Biochemist: The target is a bacterial tRNA-specific adenosine deaminase: MRQLTYSDTQRHYMQEALFEADQAGLIGEVPIGAVIVHDGQIIGRGHNLREHANDATLHAEIRAIEEACATLRSWRLEDCEMYVTIEPCLMCSGAIINSRIPVVYYGARDPKAGAVDSLYETLTDDRLNHKVKVYEGLLAKESGERLVSFFKAARQRAKAAKKARRAAQKAATDKTLDSPEKS

The starting design is a 93-residue minibinder: MSEEGEERLAKVVARGPEGFKPVELYPLVRTEEEAREVAKRSVRRKLKYRGYSEERIEREAEEAEKKAEVEFLTPEEQRREEREFRRRWRRRR

The two are predicted to dock like this:
């Protein structure tokens, strides 16, 4: 029977991108990861680092592209392919185009910011000077579950912090009321 | 035929009205019907950006769904497509 879905090799590279996503999650960043492959070897890796670096541009894809370019000593990644856990945004789509990456696999869609299929079709726009073969859905369930778990935990932390703040304010008020008056 | 079917790699060639270049899309879908919906959505979006009327957009999108060329690919066939694509792009503009 013909296999009509992604191969074990393709899944392996996306699993490596998911490992990068998990590293971001461990430090409180949104769990998004990317790897860039050249000649069967990972030559660039990245995960989100915006909060820790105070840098709005440090998405997984940007960091992976920078590392791959340094490895090949070139701004051109023409013989590479990228695996990224979540659909690239506008910024990262532009970086992919500028770096000449010909092949991109992504996992889960990003309905709020995704620029490949959700909001736009940037990587297949024939008006641009570079086109990308884009493959979707590779280990998308695994990517999506990580995002859901991350934001659920963030909401739970926000609820706990609000509860703790109200409790501290009540304690401060009660302490003021119990303060003895100078007689 | 059910949504429980396995997702498969598809090559979809989406064709718009005269004057639009065909778009190659590679969705992971369960059925040919789903693949054709991808073509429909892509053409609808491109026409919207070009300022076509809503009536014209829907007519062309419905036609794009019918005209779409759909082929399900093995990973080996997909890699062959990638090699051919890379060879074409090595010729710089």

Where does it sit?

Structural biologist: All the structures and outcomes here come from computation, with nothing measured at the bench. The binder's helix 3 lies across target strand residues Val103, Tyr105, Lys133 and Tyr135. Its helix 1 meets the target loop around Asp117 and Glu121, while its loops reach the target's N-terminal segment.

Biochemist: How does the first candidate, S42L+F72M, fare?

Structural biologist: It is strongly disfavored by the calculation. Binder Ser42 in helix 1 hydrogen-bonds to target Glu121, and binder Phe72 in strand 3 rests against target Leu4. The variant cannot be placed reliably, so its contacts are unknown, and neither mutation can be blamed alone.

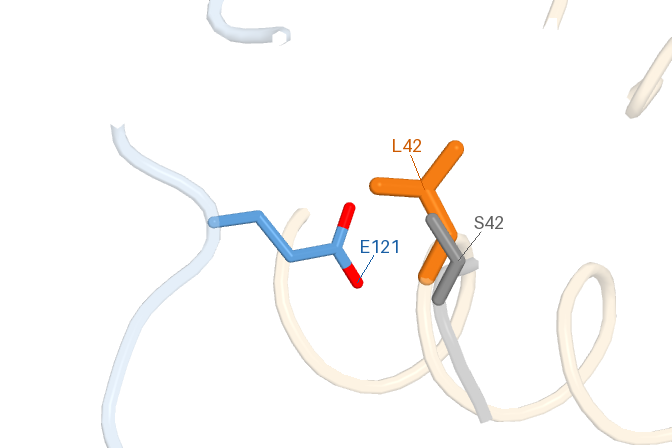
S42L is overlaid on the earlier pose, with the old side chain gray, the new one orange and target Glu121 blue. These views use one predicted model apiece and draw its polar contacts as dashes; the text goes by what most predictions agree on, which may be fewer bonds.

Biochemist: What about V23S?

Structural biologist: Predicted binding is reduced. This strand 2 valine only grazes target Thr124, and serine only grazes target Glu121, so direct contacts explain little. Elsewhere, binder contacts shift away from target Leu4 and toward Glu136.

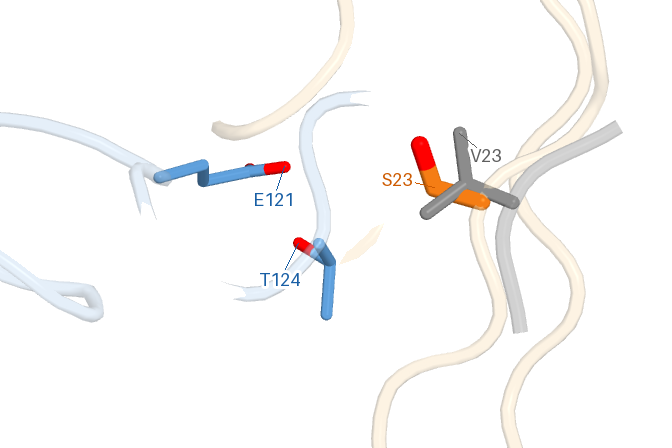
V23S is shown with target Glu121 and Thr124.

Biochemist: And L28V?

Structural biologist: It is predicted to boost binding and becomes the incumbent, the design that subsequent mutations build on. In this binder loop, valine keeps leucine's contacts with target Tyr6 and Gly137, adding Leu138 and a backbone hydrogen bond to Glu136. The shorter side chain may let the backbones approach.

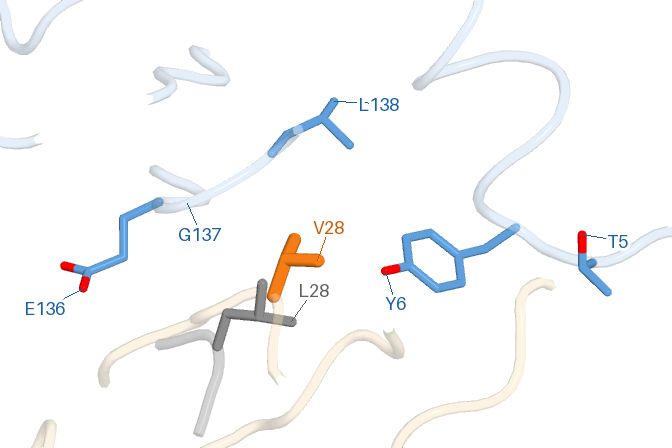
L28V is shown with target Tyr6, Glu136, Gly137 and Leu138.

Biochemist: What does Y26W do?

Structural biologist: It comes out behind in the prediction. Either ring in this binder loop lies against target Lys133 and Tyr135, but tryptophan loses tyrosine's hydrogen bond to Lys133. Binder Glu81 also loses its salt bridge to that lysine, suggesting that polar partners matter there.

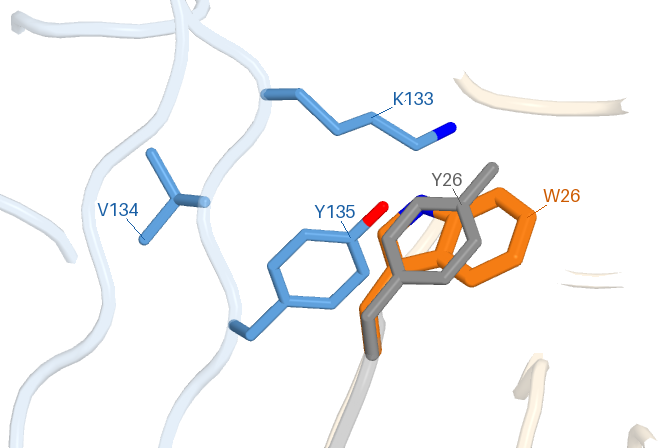
Y26W is shown with target Lys133, Val134 and Tyr135.

Biochemist: How about E81D+W89Y?

Structural biologist: Predicted binding is improved, and both helix 3 mutations join the incumbent. Aspartate keeps glutamate's salt bridge to target Lys133 and adds a hydrogen bond to Tyr135. Where tryptophan touches target Lys131, tyrosine meets target Glu78, Pro102 and His130. The whole pose shifts too, so the credit cannot be divided.

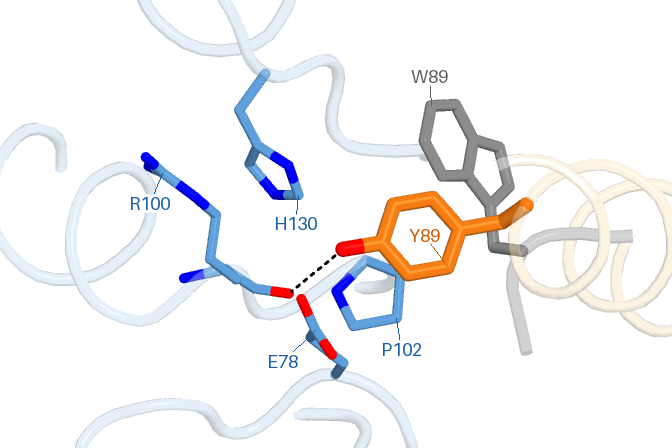
W89Y is shown with target Glu78, Arg100, Pro102 and His130, the old binder overlaid on the new pose.

Biochemist: What happens with Q78L+R93Q?

Structural biologist: The pair is predicted to diminish binding greatly. In helix 3, leucine still touches target Tyr6 and Tyr135 but loses glutamine's packing and hydrogen bond with Tyr105. At the binder's tail, replacing Arg93 removes salt bridges to target Glu78 and Asp79. Either loss could matter.

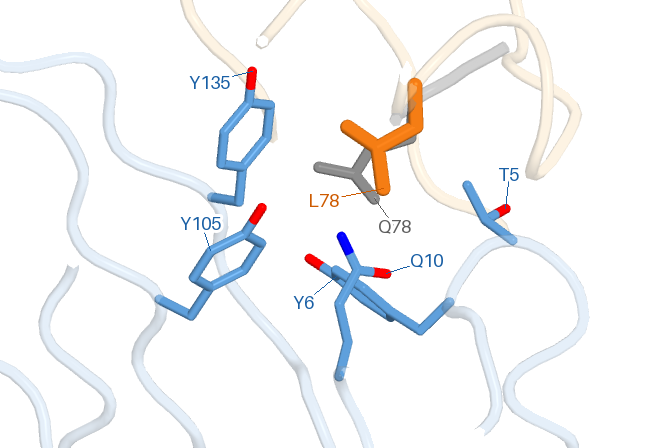
Q78L is shown with target Thr5, Tyr6, Tyr105 and Tyr135.

Biochemist: And K21N?

Structural biologist: Predicted binding is essentially unchanged, so the incumbent stays. Both side chains reach from a binder loop to target Asp126. Asparagine adds a hydrogen bond, which may merely replace one with water.

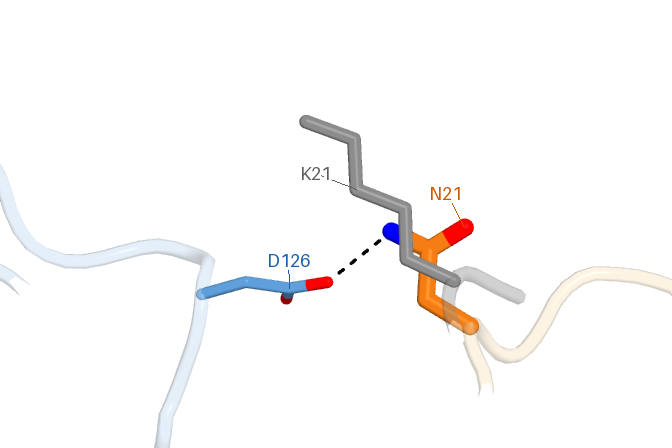
K21N is shown with target Asp126.

Biochemist: What about V28L+D81R?

Structural biologist: That candidate falls far behind in the prediction, with no dependable placement. It reverts binder Val28, which touches target Gly137, and removes binder Asp81, the partner of target Lys133 and Tyr135. Arginine could repel that lysine, but its effect is not isolated.

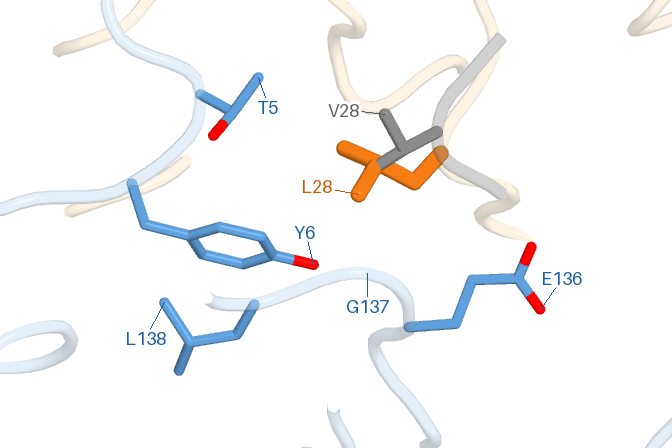
V28L is overlaid on the earlier pose with target Tyr6, Glu136, Gly137 and Leu138.

Biochemist: How does Y49F compare?

Structural biologist: It comes out about level in the prediction and is not kept. In helix 1, phenylalanine preserves the contact with target Tyr120 but loses the hydrogen bond to the backbone of target Leu119. The hydroxyl appears dispensable.

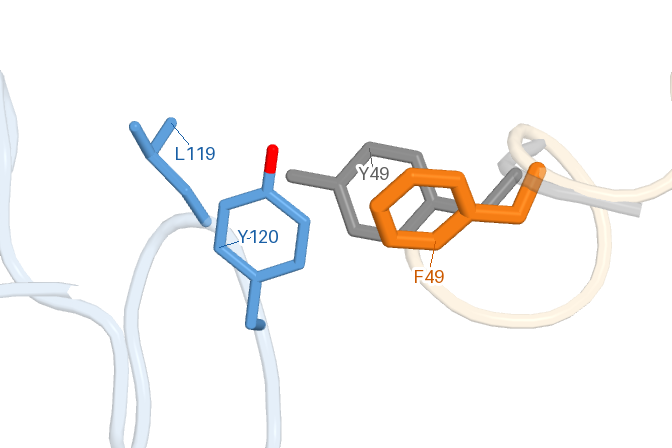
Y49F is shown with target Leu119 and Tyr120, the old binder overlaid on the new pose.

Biochemist: And R86M?

Structural biologist: It is favored by the calculation and enters the incumbent. This helix 3 arginine hydrogen-bonds to the target's Asp79 backbone, pairs with its Glu81 and touches its Val103. Methionine gives up the polar links and lies against target Pro102 and Val103. That nonpolar patch probably suits a side chain with no charge to pull out of water.

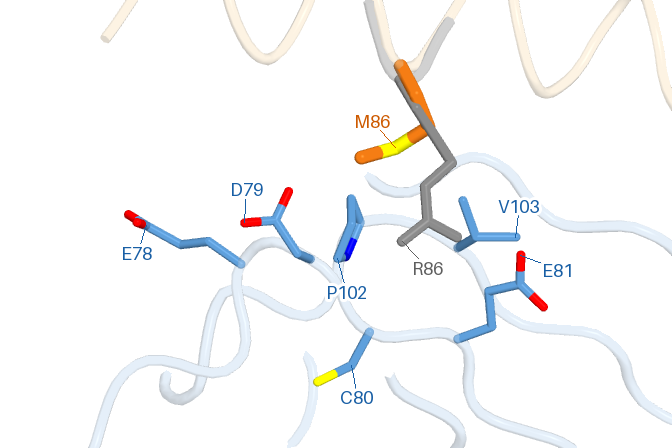
R86M is shown with target Asp79, Glu81, Pro102 and Val103.

Biochemist: What does L9F+K21R do?

Structural biologist: Predicted binding is sharply reduced. Both mutations lie in binder loops. Phenylalanine extends leucine's contact with target Tyr6 to Leu4 and Thr5, while arginine touches target Asp126 where lysine sits near target Lys131. Those changes do not explain the drop, though binder Tyr26 also loses its backbone bond to target Glu136.

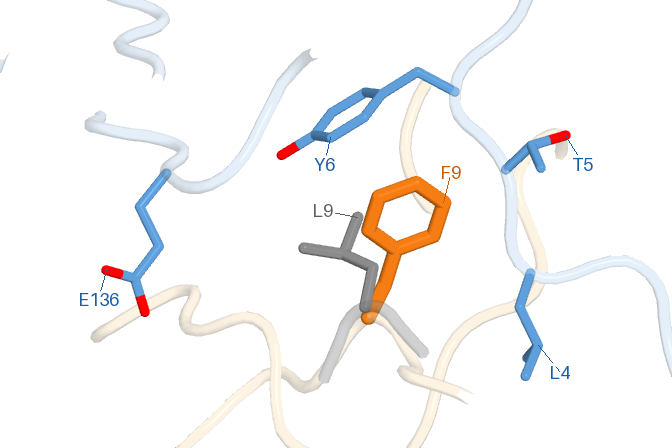
L9F is shown with target Leu4, Thr5, Tyr6 and Glu136.

Biochemist: How about K21E+Q78E?

Structural biologist: It is disfavored by the calculation. Binder Glu21 removes a positive charge near target Lys131 but hardly reaches target Asp126. Binder Glu78 keeps glutamine's contacts, including the hydrogen bond to target Tyr105, yet binder Glu82 loses its hold on that tyrosine. Neighboring negative charges might be responsible, although either mutation could contribute.

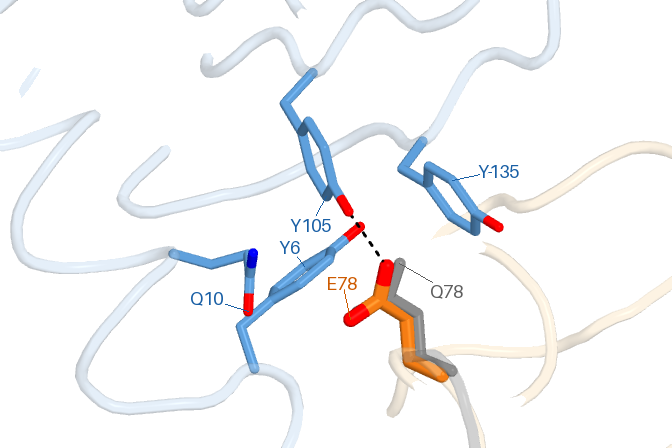
Q78E is shown with target Tyr6, Gln10, Tyr105 and Tyr135.

Biochemist: And V23D?

Structural biologist: It is predicted to diminish binding. Valine only brushes target Glu121 and Thr124. Aspartate gains a salt bridge to target Lys131 but brings like charge near Glu121, which loses its bridge to binder Lys46. Given the serine result, this strand position may prefer valine's nonpolar, branched shape.

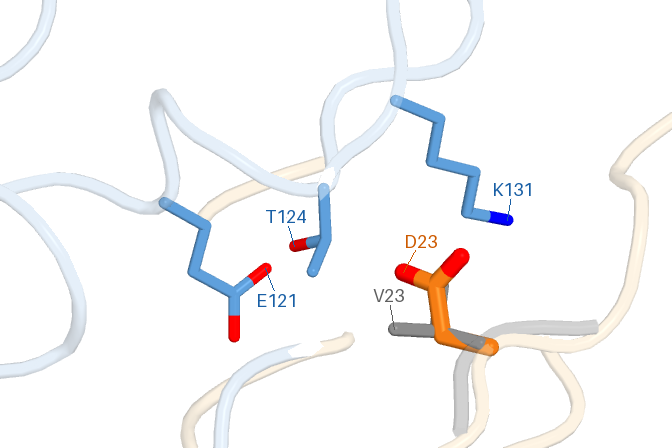
V23D is shown with target Glu121, Thr124 and Lys131.

Biochemist: What happens with Y89R?

Structural biologist: The calculation has no real preference, so tyrosine stays. It touches target Glu78, Pro102 and His130 and hydrogen-bonds to the target's Arg100 backbone. Arginine keeps the Pro102 contact and bonds to the target's Glu78 backbone instead, apparently an even trade.

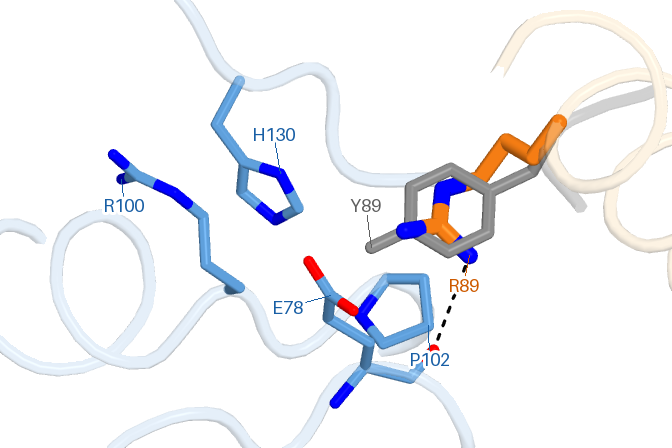
Y89R is shown with target Glu78, Arg100, Pro102 and His130.

Biochemist: What about K46G+P75V?

Structural biologist: This candidate comes out behind in the prediction. Glycine removes lysine's salt bridge to target Glu121 and may loosen helix 1. In helix 3, valine keeps proline's contacts with target Tyr6 and Ser7 but exchanges Leu4 for Thr5. The two effects cannot be separated.

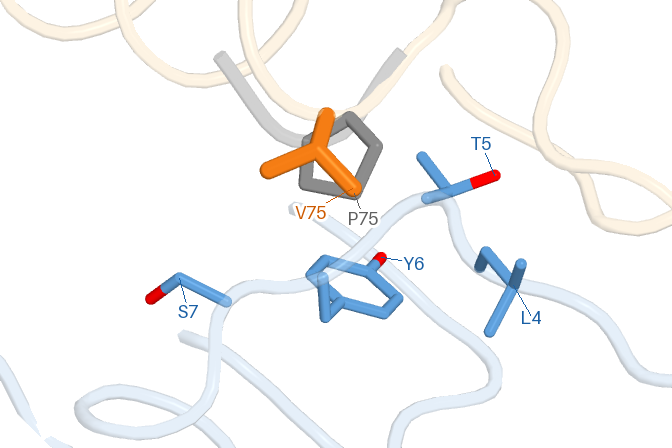
P75V is shown with target Leu4, Thr5, Tyr6 and Ser7.

Biochemist: And Q78I?

Structural biologist: Predicted binding is greatly reduced. Like leucine, isoleucine touches target Thr5, Tyr6 and Tyr135 but loses glutamine's packing and hydrogen bond with Tyr105. Here the mutation stands alone, which suggests that this aromatic cluster needs a polar group reaching Tyr105.

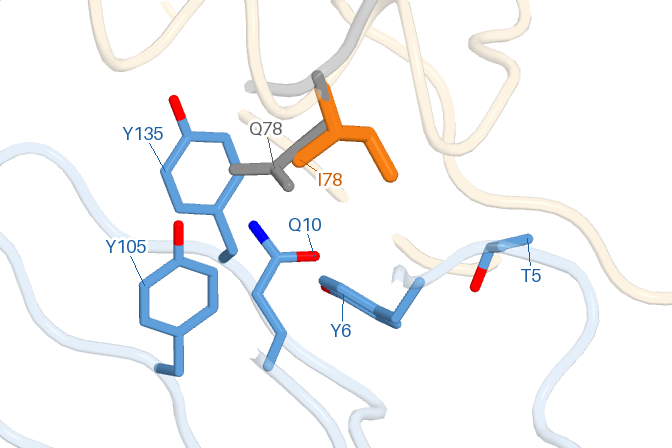
Q78I is shown with target Thr5, Tyr6, Tyr105 and Tyr135.

Biochemist: Which design is best overall?

Structural biologist: The one carrying L28V+E81D+R86M+W89Y, which has a confidently modelled interface and is predicted to bind far better than the start: MSEEGEERLAKVVARGPEGFKPVELYPVVRTEEEAREVAKRSVRRKLKYRGYSEERIEREAEEAEKKAEVEFLTPEEQRRDEREFMRRYRRRR

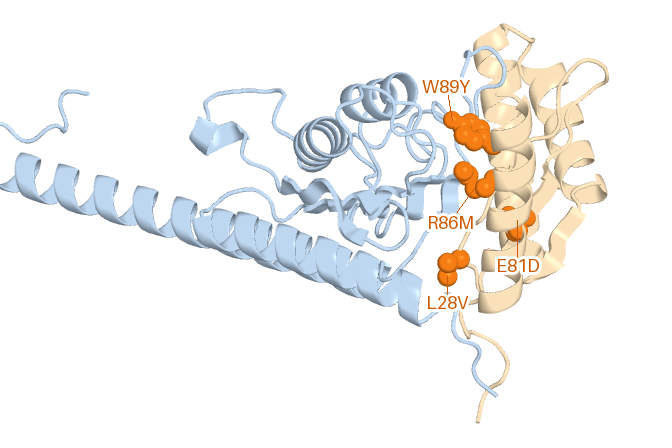
The final complex shows the target in pale blue and the binder in pale orange, with mutated side chains as orange spheres.

Biochemist: So what does this target want from a binder?

Structural biologist: The predictions favor a helix 3 that combines hydrogen bonding with nonpolar packing. The clearest cases are binder Gln78, polar and neutral among the target's tyrosines, and binder Met86, which joins Phe85 on target Pro102 and Val103. Target Lys133 is well served by binder Tyr26 and an acidic residue at binder position 81. Valine is favored at binder positions 23 and 28, while 49 accepts tyrosine or phenylalanine and 89 tyrosine or arginine. Binder Ser42, Arg45 and Lys46 give target Glu121 polar and positive partners, though none is tested alone.

The predictions argue against an aliphatic residue at binder position 78, tryptophan at 26, serine or aspartate at 23 and, less certainly, a positive charge at 81.